A binder for this site on a putative transcriptional regulator from Actinomycetes faces a mixed chemical problem. Its helices and loops present hydrocarbon side chains alongside charged groups and polar backbone atoms. Covering hydrocarbon releases water and is usually favorable, but covering a polar group is costly unless it receives a new partner.

Target sequence: MTIIDRMSRRGYAAGMSGVIDETHPGADELRLSAVLAALSDPARLAAVRALAAVDEVACTELQQRAGLTIGRSTFSYHQRVLREAGVLQARVRGARRMLSLRRDDLDANFPGLLDAVLDTAAEKL

Starting design, a 92-residue helical minibinder: SLYSKEELRYLKFLAIVFLLIYAKRSGDEEVERRAAKEAKEVERMDDKEFDRYADELYRKYSEESLRGYREALYIFRYLMEYRDEIKRRRAQ

Co-folded model of the target and the binder:
């Protein structure tokens, strides 16, 4: 069994419509291996770098800011992987679904990790 | 080849993150500069170059030398475990 295989399991929260925040791990549930696997993909790194530049951004805007020319369903999959790993959170503000990095939770649990990831120049990896 | 494109990318990612976290936790500006340079070199490696580099990392760092750097130690372990797993599968 590989770390990658364990990280690929489906985990999105069906049936959570109507809540302000979509399902994600609590701060005490973050696992380093899950976070690393989520961040290792070039598309997900680009999304994280785009999120790092803002406090919050509409989900519909993040894909454009990250420069990703992938389909909407593929981007939704990547967003779900990041959320379920605990890298980002989603909340509803009126009619808009807003995304942000879980900076404080990541920094508290894994000091230096987010900064190191942002320094890796995601497109090269 | 020793690694698939995806495997090499993930291995390099783990190695680079390890170098940068270890250097940052040292609190030493010279160590940080060297780690940044080394990370750029890792980015350019092909699979054979990276494989030799991974062997060098294993020789340079030990659980004892990483004891005060828990996050770096965990990433180092994942790097070596994942690399070993890949090699076992390909030896079949």

All structures and binding outcomes here come from computed models of the complex, not from measurement. The starting design meets the target with helices 1 and 5 and a small part of helix 2, and serves as the first running best.

## Trial 1: Y78T

The Y78T variant is predicted to bind about as strongly as the running best. In binder helix 5, Tyr78 lies against the target's Ile3 and Ser33, whereas the shorter threonine finds no lasting partner. Elsewhere, new packing by binder Glu71 and Ile75 may offset this loss and that of helix 1's contacts with target Leu125. Tyrosine stays.

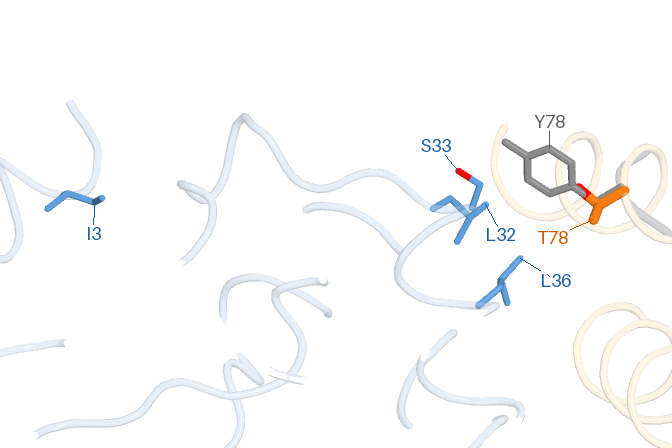
Y78T near target Ile3, Leu32, Ser33 and Leu36, with the old side chain gray, the new one orange and target residues blue. Here and below, any dashes link polar atoms that lie close in one sampled model; the text follows the consensus of the predictions, so the two can differ.

## Trial 2: K12I and K24R

Together, K12I and K24R are predicted to destabilize the complex. Both lysines lie in binder helix 1, where Lys12 grazes target Leu125 and Lys24 grazes Asp115. One substitution removes a charge and the other enlarges a charged group. The variant cannot be placed reliably, and such marginal contacts do not explain the loss. Both lysines remain.

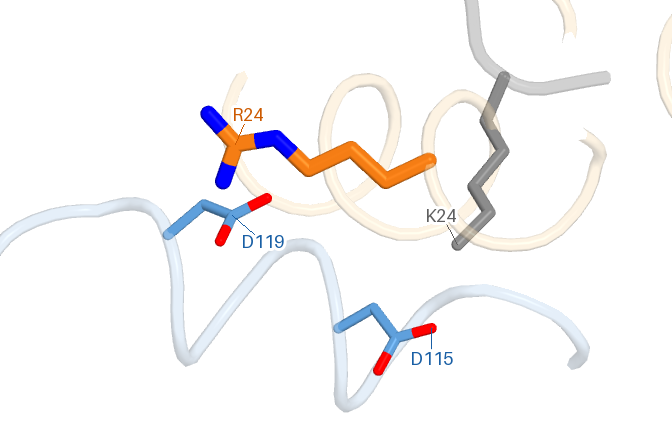
K24R overlaid on the earlier pose, near target Asp115 and Asp119.

## Trial 3: E71V

For E71V, the computed verdict is an impaired binder. Glu71, in binder helix 5, rests against Pro111 in a target loop, and with valine the binding arrangement becomes uncertain. Valine cannot hydrogen-bond through its side chain, which may be a drawback beside a loop's backbone. It is not kept.

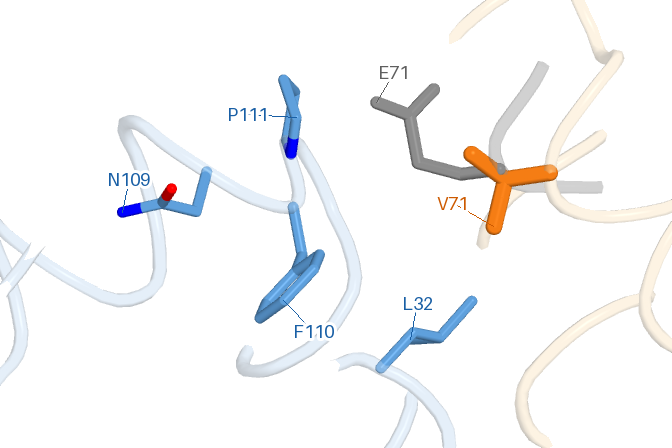
E71V overlaid on the earlier pose, near target Asn109, Phe110 and Pro111.

## Trial 4: F13I and E43D

The variant with F13I and E43D is expected to bind less strongly than the running best. In binder helix 1, Phe13 spreads over target Leu36, Leu39, Ser40 and Leu125, while Glu43 in helix 2 meets Lys124 and Leu125. No dependable pose emerges for the variant. Both replacements shorten the side chain's reach, so either could be responsible, and both are discarded.

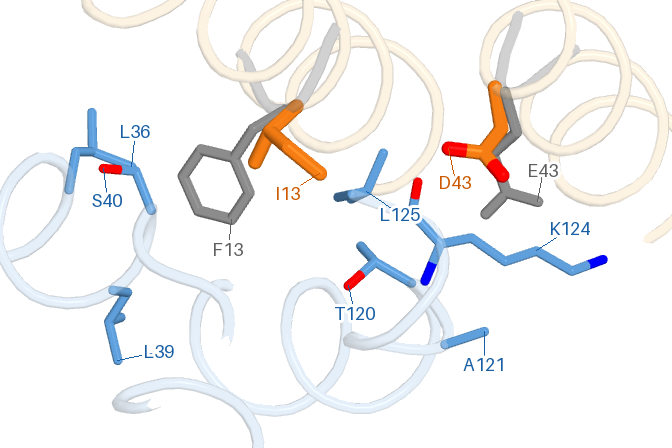
F13I and E43D overlaid on the earlier pose, near target Leu36, Leu39, Ser40, Lys124 and Leu125.

## Trial 5: A36K and E71T

A36K with E71T is predicted to stabilize the complex greatly. In binder helix 2, Ala36 has no regular partner, but lysine reaches target Asp119 and forms a salt bridge. Where binder Glu71 only rested on Pro111, threonine packs against Phe110 and hydrogen-bonds to the Pro111 backbone. Binder Arg70 also gains a bond to the backbone of target Asn109, although Phe13 and Ile16 lose touch with Leu125.

Threonine resembles valine in shape but carries a hydroxyl, which plausibly suits this loop. The trial cannot divide the credit between the substitutions, and both enter the running best.

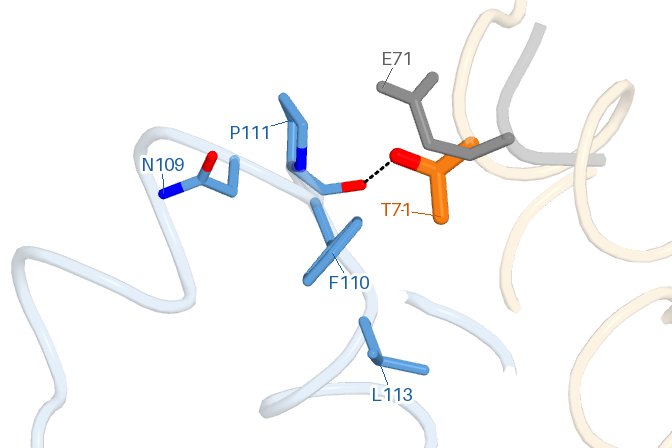
E71T beside target Asn109, Phe110, Pro111 and Leu113.

## Trial 6: K36G

K36G gives an impaired binder in the prediction. Glycine removes the salt bridge from binder Lys36 to target Asp119 and supplies nothing in its place. This suggests that the lysine contributes, though glycine's flexibility may also weaken helix 2. Lys36 is retained.

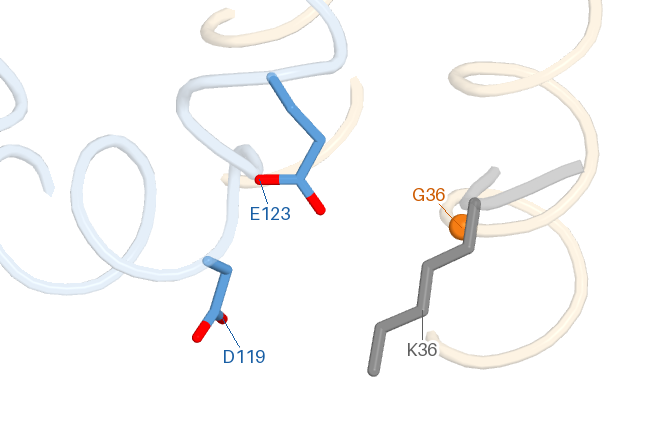
K36G near target Asp119 and Glu123.

## Trial 7: F13L and K36H

With F13L and K36H, modelled binding is much weaker than for the running best, and no convincing pose remains. Leucine offers less surface than binder Phe13 to target Leu36, Leu39 and Ser40. Histidine, shorter than lysine and mostly neutral, is a poorer partner for target Asp119. Either could account for the decline, and neither is kept.

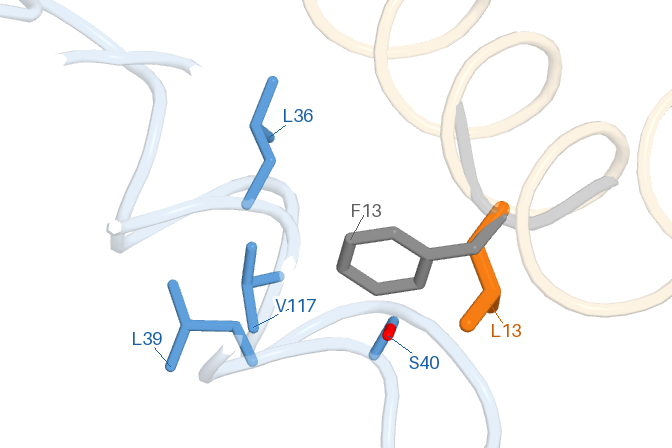
F13L overlaid on the earlier pose, near target Leu36, Leu39, Ser40 and Val117.

## Trial 8: L14E

L14E is predicted to destabilize the complex severely. Leu14, in binder helix 1, presses against target Leu36, while the glutamate variant has no well-defined placement. A carboxylate here would probably have to shed water to face hydrocarbon, with no compensating charge. Leucine stays.

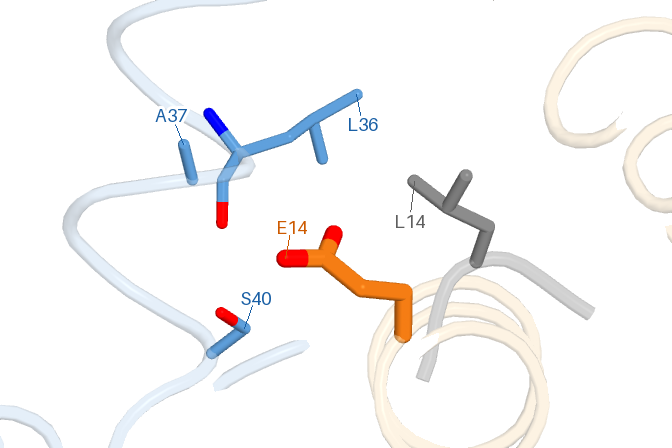
L14E overlaid on the earlier pose, near target Leu36, Ala37 and Ser40.

## Trial 9: I21A and A35G

The computed verdict on I21A with A35G is an improved binder. Ile21, in binder helix 1, contacts target Gly112, Leu113 and Ala116, whereas alanine only brushes Ala116. Position 35, in helix 2, has no consistent target contact before or after. Meanwhile binder Ile16 regains target Leu125, and Lys24 packs against Asp115 and forms a salt bridge with Asp119.

Less bulk at position 21 may let helix 1 settle more favorably, though a role for the glycine cannot be excluded. Both substitutions are carried forward.

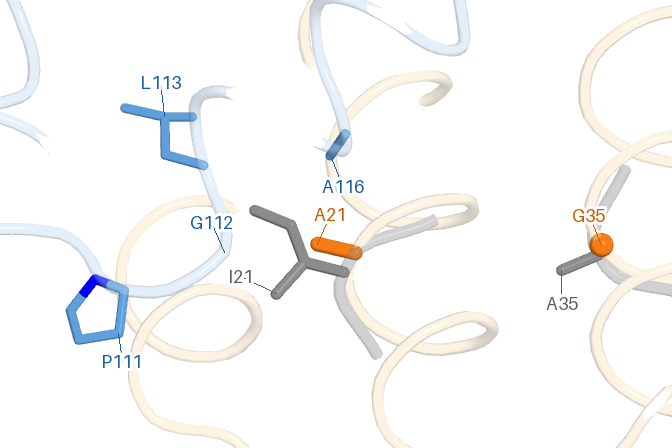
I21A and A35G, with target Pro111, Gly112, Leu113 and Ala116.

## Trial 10: F13K

The F13K variant is expected to bind far less strongly than the running best. It trades the binder's aromatic ring on target Leu36, Leu39 and Ser40 for a flexible, charged chain, and its position on the target becomes uncertain. Made alone, this substitution shows that position 13 matters in the model, probably because the patch favors a broad, nonpolar partner. Phe13 remains.

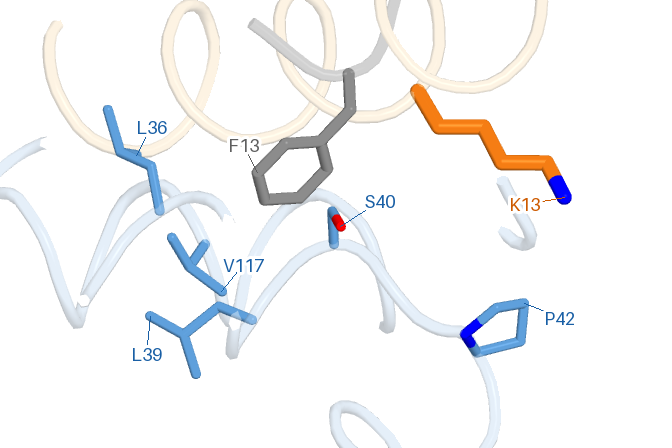
F13K overlaid on the earlier pose, near target Leu36, Leu39 and Ser40.

## Trial 11: L20T and T71F

L20T with T71F is computed to destabilize the complex markedly. In binder helix 1, Leu20 covers target Ala116, Asp119 and Thr120, and threonine no longer reaches Thr120. Phenylalanine at binder position 71 keeps the contact with Leu113 and adds Gly112 and Ala116, but forfeits the hydrogen bond to the Pro111 backbone.

Binder Glu43 and Ile75 gain packing, while Lys24 loses its contact with target Asp115 and Lys40 its salt bridge to Glu123. The added packing apparently cannot repay these losses, and both substitutions are dropped.

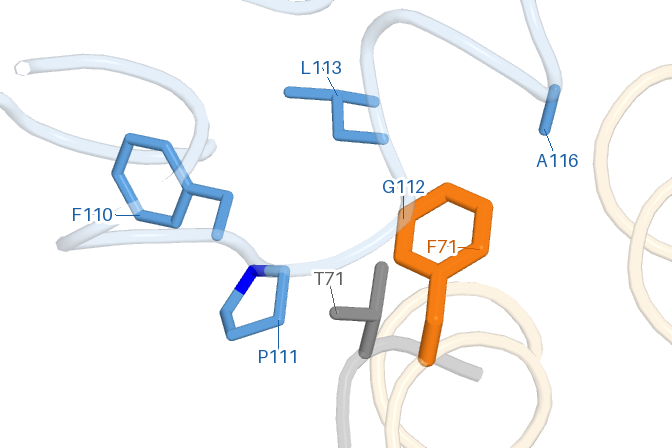
T71F beside target Pro111, Gly112, Leu113 and Ala116.

## Trial 12: V17L

V17L yields a greatly impaired binder in the model. Val17, in binder helix 1, touches target Val117, and leucine extends to Leu113 and Ala116 as well. Yet binder Phe13, one helical turn away, loses target Leu36. The longer side chain may act as a wedge, adding local contact while disturbing its neighbor's fit. Valine stays.

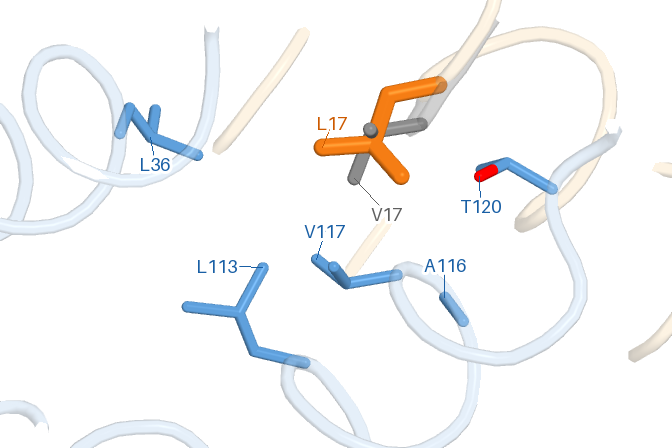
V17L among target Leu36, Leu113, Ala116, Val117 and Thr120.

## Trial 13: L14V

The L14V variant is predicted to bind more strongly than the running best. Valine preserves binder Leu14's contact with target Leu36, using less bulk. Binder Arg9 gains a hydrogen bond to the backbone of target Ser40, Thr71 gains Phe110, and Ile75 gains Leu32, although Ile16 loses Leu125 and Lys40 loses its salt bridge to Glu123.

A smaller side chain that remains nonpolar, unlike glutamate, seems to let the surrounding residues seat better. L14V joins the running best.

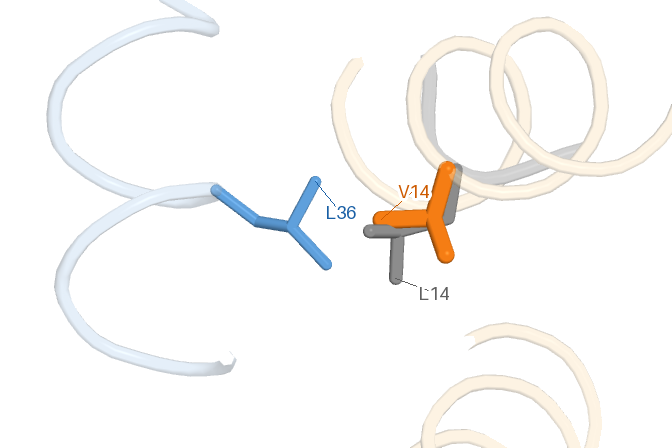
L14V against target Leu36.

## Trial 14: F13M and L20M

Together, F13M and L20M are predicted to destabilize the complex sharply, leaving no trustworthy pose. Binder Phe13 covers target Leu36, Leu39, Ser40 and Leu125, and Leu20 covers Ala116, Asp119 and Thr120. Methionine keeps both positions nonpolar, so shape or rigidity may matter at one or both. Neither substitution is adopted.

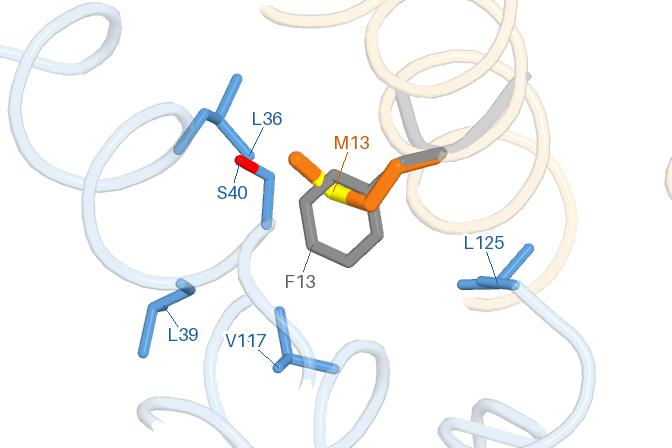
F13M overlaid on the earlier pose, near target Leu36, Leu39, Ser40 and Leu125.

## Trial 15: Y10Q

For Y10Q, the modelled verdict is an impaired binder. Tyr10, in binder helix 1, lies across target Leu36, Ala37 and Ser40 and hydrogen-bonds to the Ala37 backbone. Glutamine merely skims Ser40. Binder Phe13 also loses Leu36, and Ile75 loses Leu32. Tyrosine, which is retained, probably suits this spot because it supplies both a flat packing surface and a hydroxyl.

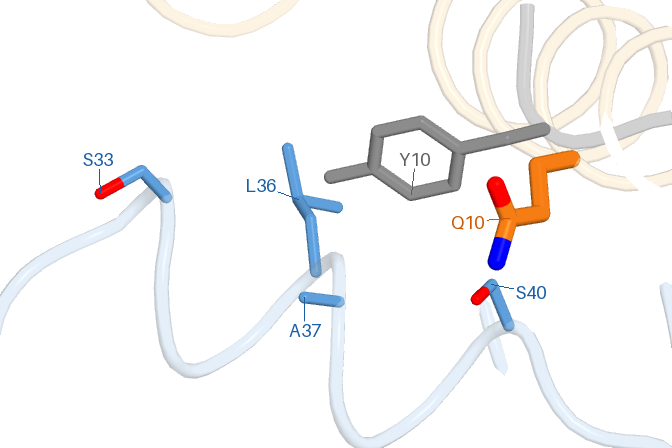
Y10Q near target Ser33, Leu36, Ala37 and Ser40.

## Trial 16: E64K

The E64K variant is expected to bind about as strongly as the running best. Position 64 lies in binder helix 4, where neither glutamate nor lysine maintains contact with the target. That separation probably explains why a charge reversal is tolerated. Glu64 stays.

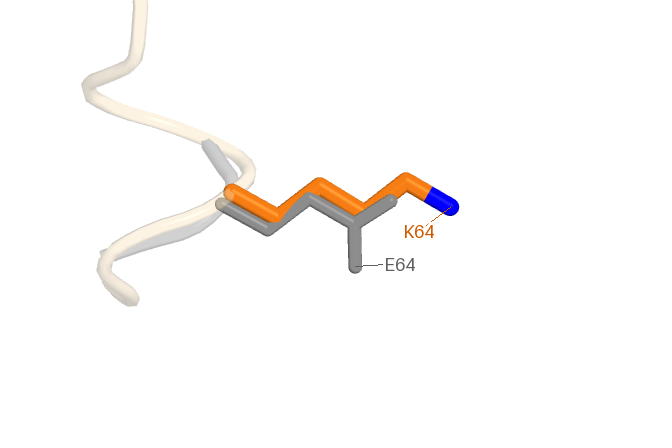
E64K, with no target residue close enough to be drawn.

## Trial 17: Y74A and I75L

Y74A with I75L is predicted to destabilize the complex greatly. In binder helix 5, Tyr74 just reaches target Leu32, while Ile75 packs against it. The variant cannot be positioned with confidence. These modest contacts hardly explain so large a loss, though removing a ring and moving a branch point might disturb the binder's own packing. Neither substitution is kept.

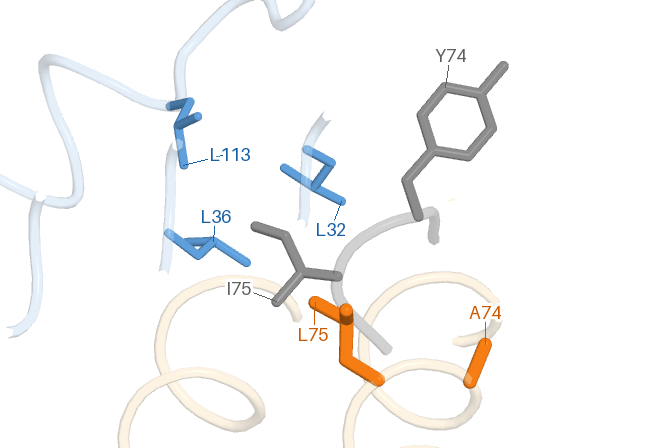
Y74A and I75L overlaid on the earlier pose, near target Leu32, Leu36 and Leu113.

## Trial 18: V17L and I75P

V17L with I75P gives an impaired binder in the prediction, and the pose shifts. Leucine at binder position 17 adds target Ala116 and Thr120 to valine's contact with Val117. Proline, which tends to distort helices, meets Ala116 where Ile75 met Leu32.

Binder Phe13 gains target Leu45, and Arg9 gains a hydrogen bond to Ser40 but approaches the like-charged Arg44. Binder Tyr10 loses Leu36 and its bond to Ala37, and Leu20 loses Ala116. The shift appears to sacrifice more than it gains, and both substitutions are discarded.

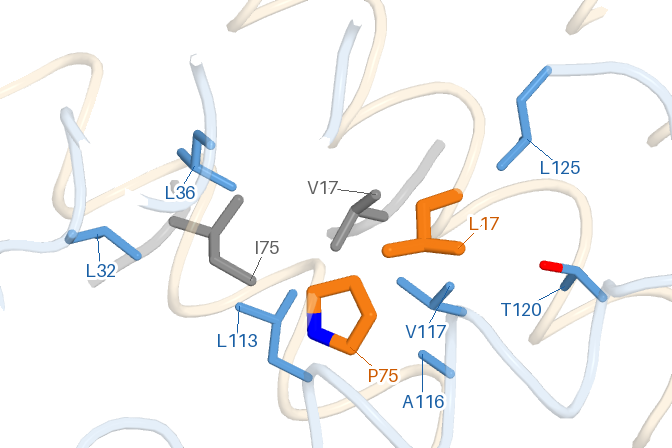
V17L and I75P near target Leu32, Ala116, Val117 and Thr120.

## Trial 19: Y10D and V17Y

With Y10D and V17Y, computed binding is far weaker than for the running best, and no reliable arrangement emerges. Aspartate cannot reproduce binder Tyr10's coverage of target Leu36, Ala37 and Ser40, nor donate a hydrogen bond to the Ala37 backbone. Tyrosine probably crowds the space that Val17 occupies beside target Val117. Both explanations agree with earlier trials, and neither substitution is retained.

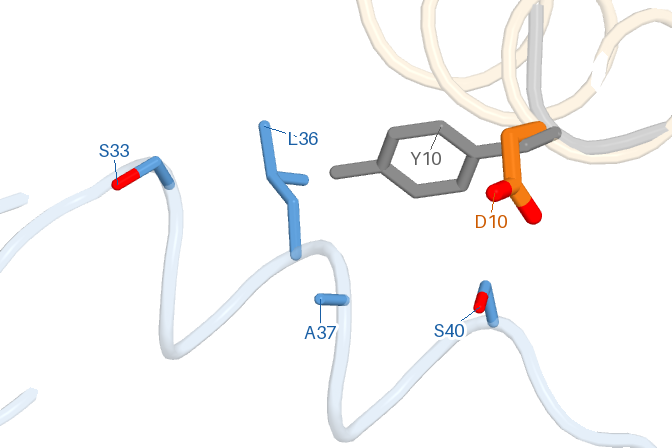
Y10D overlaid on the earlier pose, near target Ser33, Leu36, Ala37 and Ser40.

## The resulting design

The best design overall comes from trial 13 and carries L14V, I21A, A35G, A36K and E71T. Its interface is modelled with confidence, and it is predicted to bind far more strongly than the starting design.

Final sequence: SLYSKEELRYLKFVAIVFLLAYAKRSGDEEVERRGKKEAKEVERMDDKEFDRYADELYRKYSEESLRGYRTALYIFRYLMEYRDEIKRRRAQ

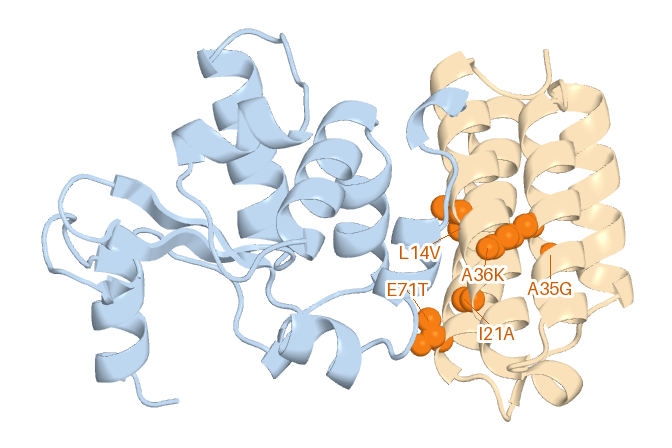
The whole final complex, with the target pale blue, the binder pale orange and side chains that differ from the start as orange spheres.

## What the target asks of a binder

The predictions favor a nonpolar face on binder helix 1 with carefully graded side-chain sizes. Aromatic Tyr10 and Phe13 cover the target helix from Leu36 to Ser40, while Val14 meets Leu36, Val17 meets Val117, and Leu20 spans Ala116 to Thr120. Compact residues suit positions 14 and 17, and perhaps 21. On helix 5, Ile75 and Tyr78 cover target Leu32, Ser33 and Leu36, though the tyrosine appears replaceable in the starting design.

Around this face, the models favor matched polar groups. Binder Arg9 bonds to the Ser40 backbone, and Arg70 and the small, hydroxyl-bearing Thr71 engage the backbone from Ala108 to Pro111. Target Asp119 invites a lysine: binder Lys36 pairs with it earlier, and Lys24 does so in the final model.

The predictions disfavor charge at binder positions 13 and 14, loss of the ring at 10 or 13, extra bulk at 17 and, less certainly, a side chain at 71 that cannot hydrogen-bond. On this target, a substitution is best judged by how well the whole interface seats around it, since a residue can touch more of the target and still lower predicted binding.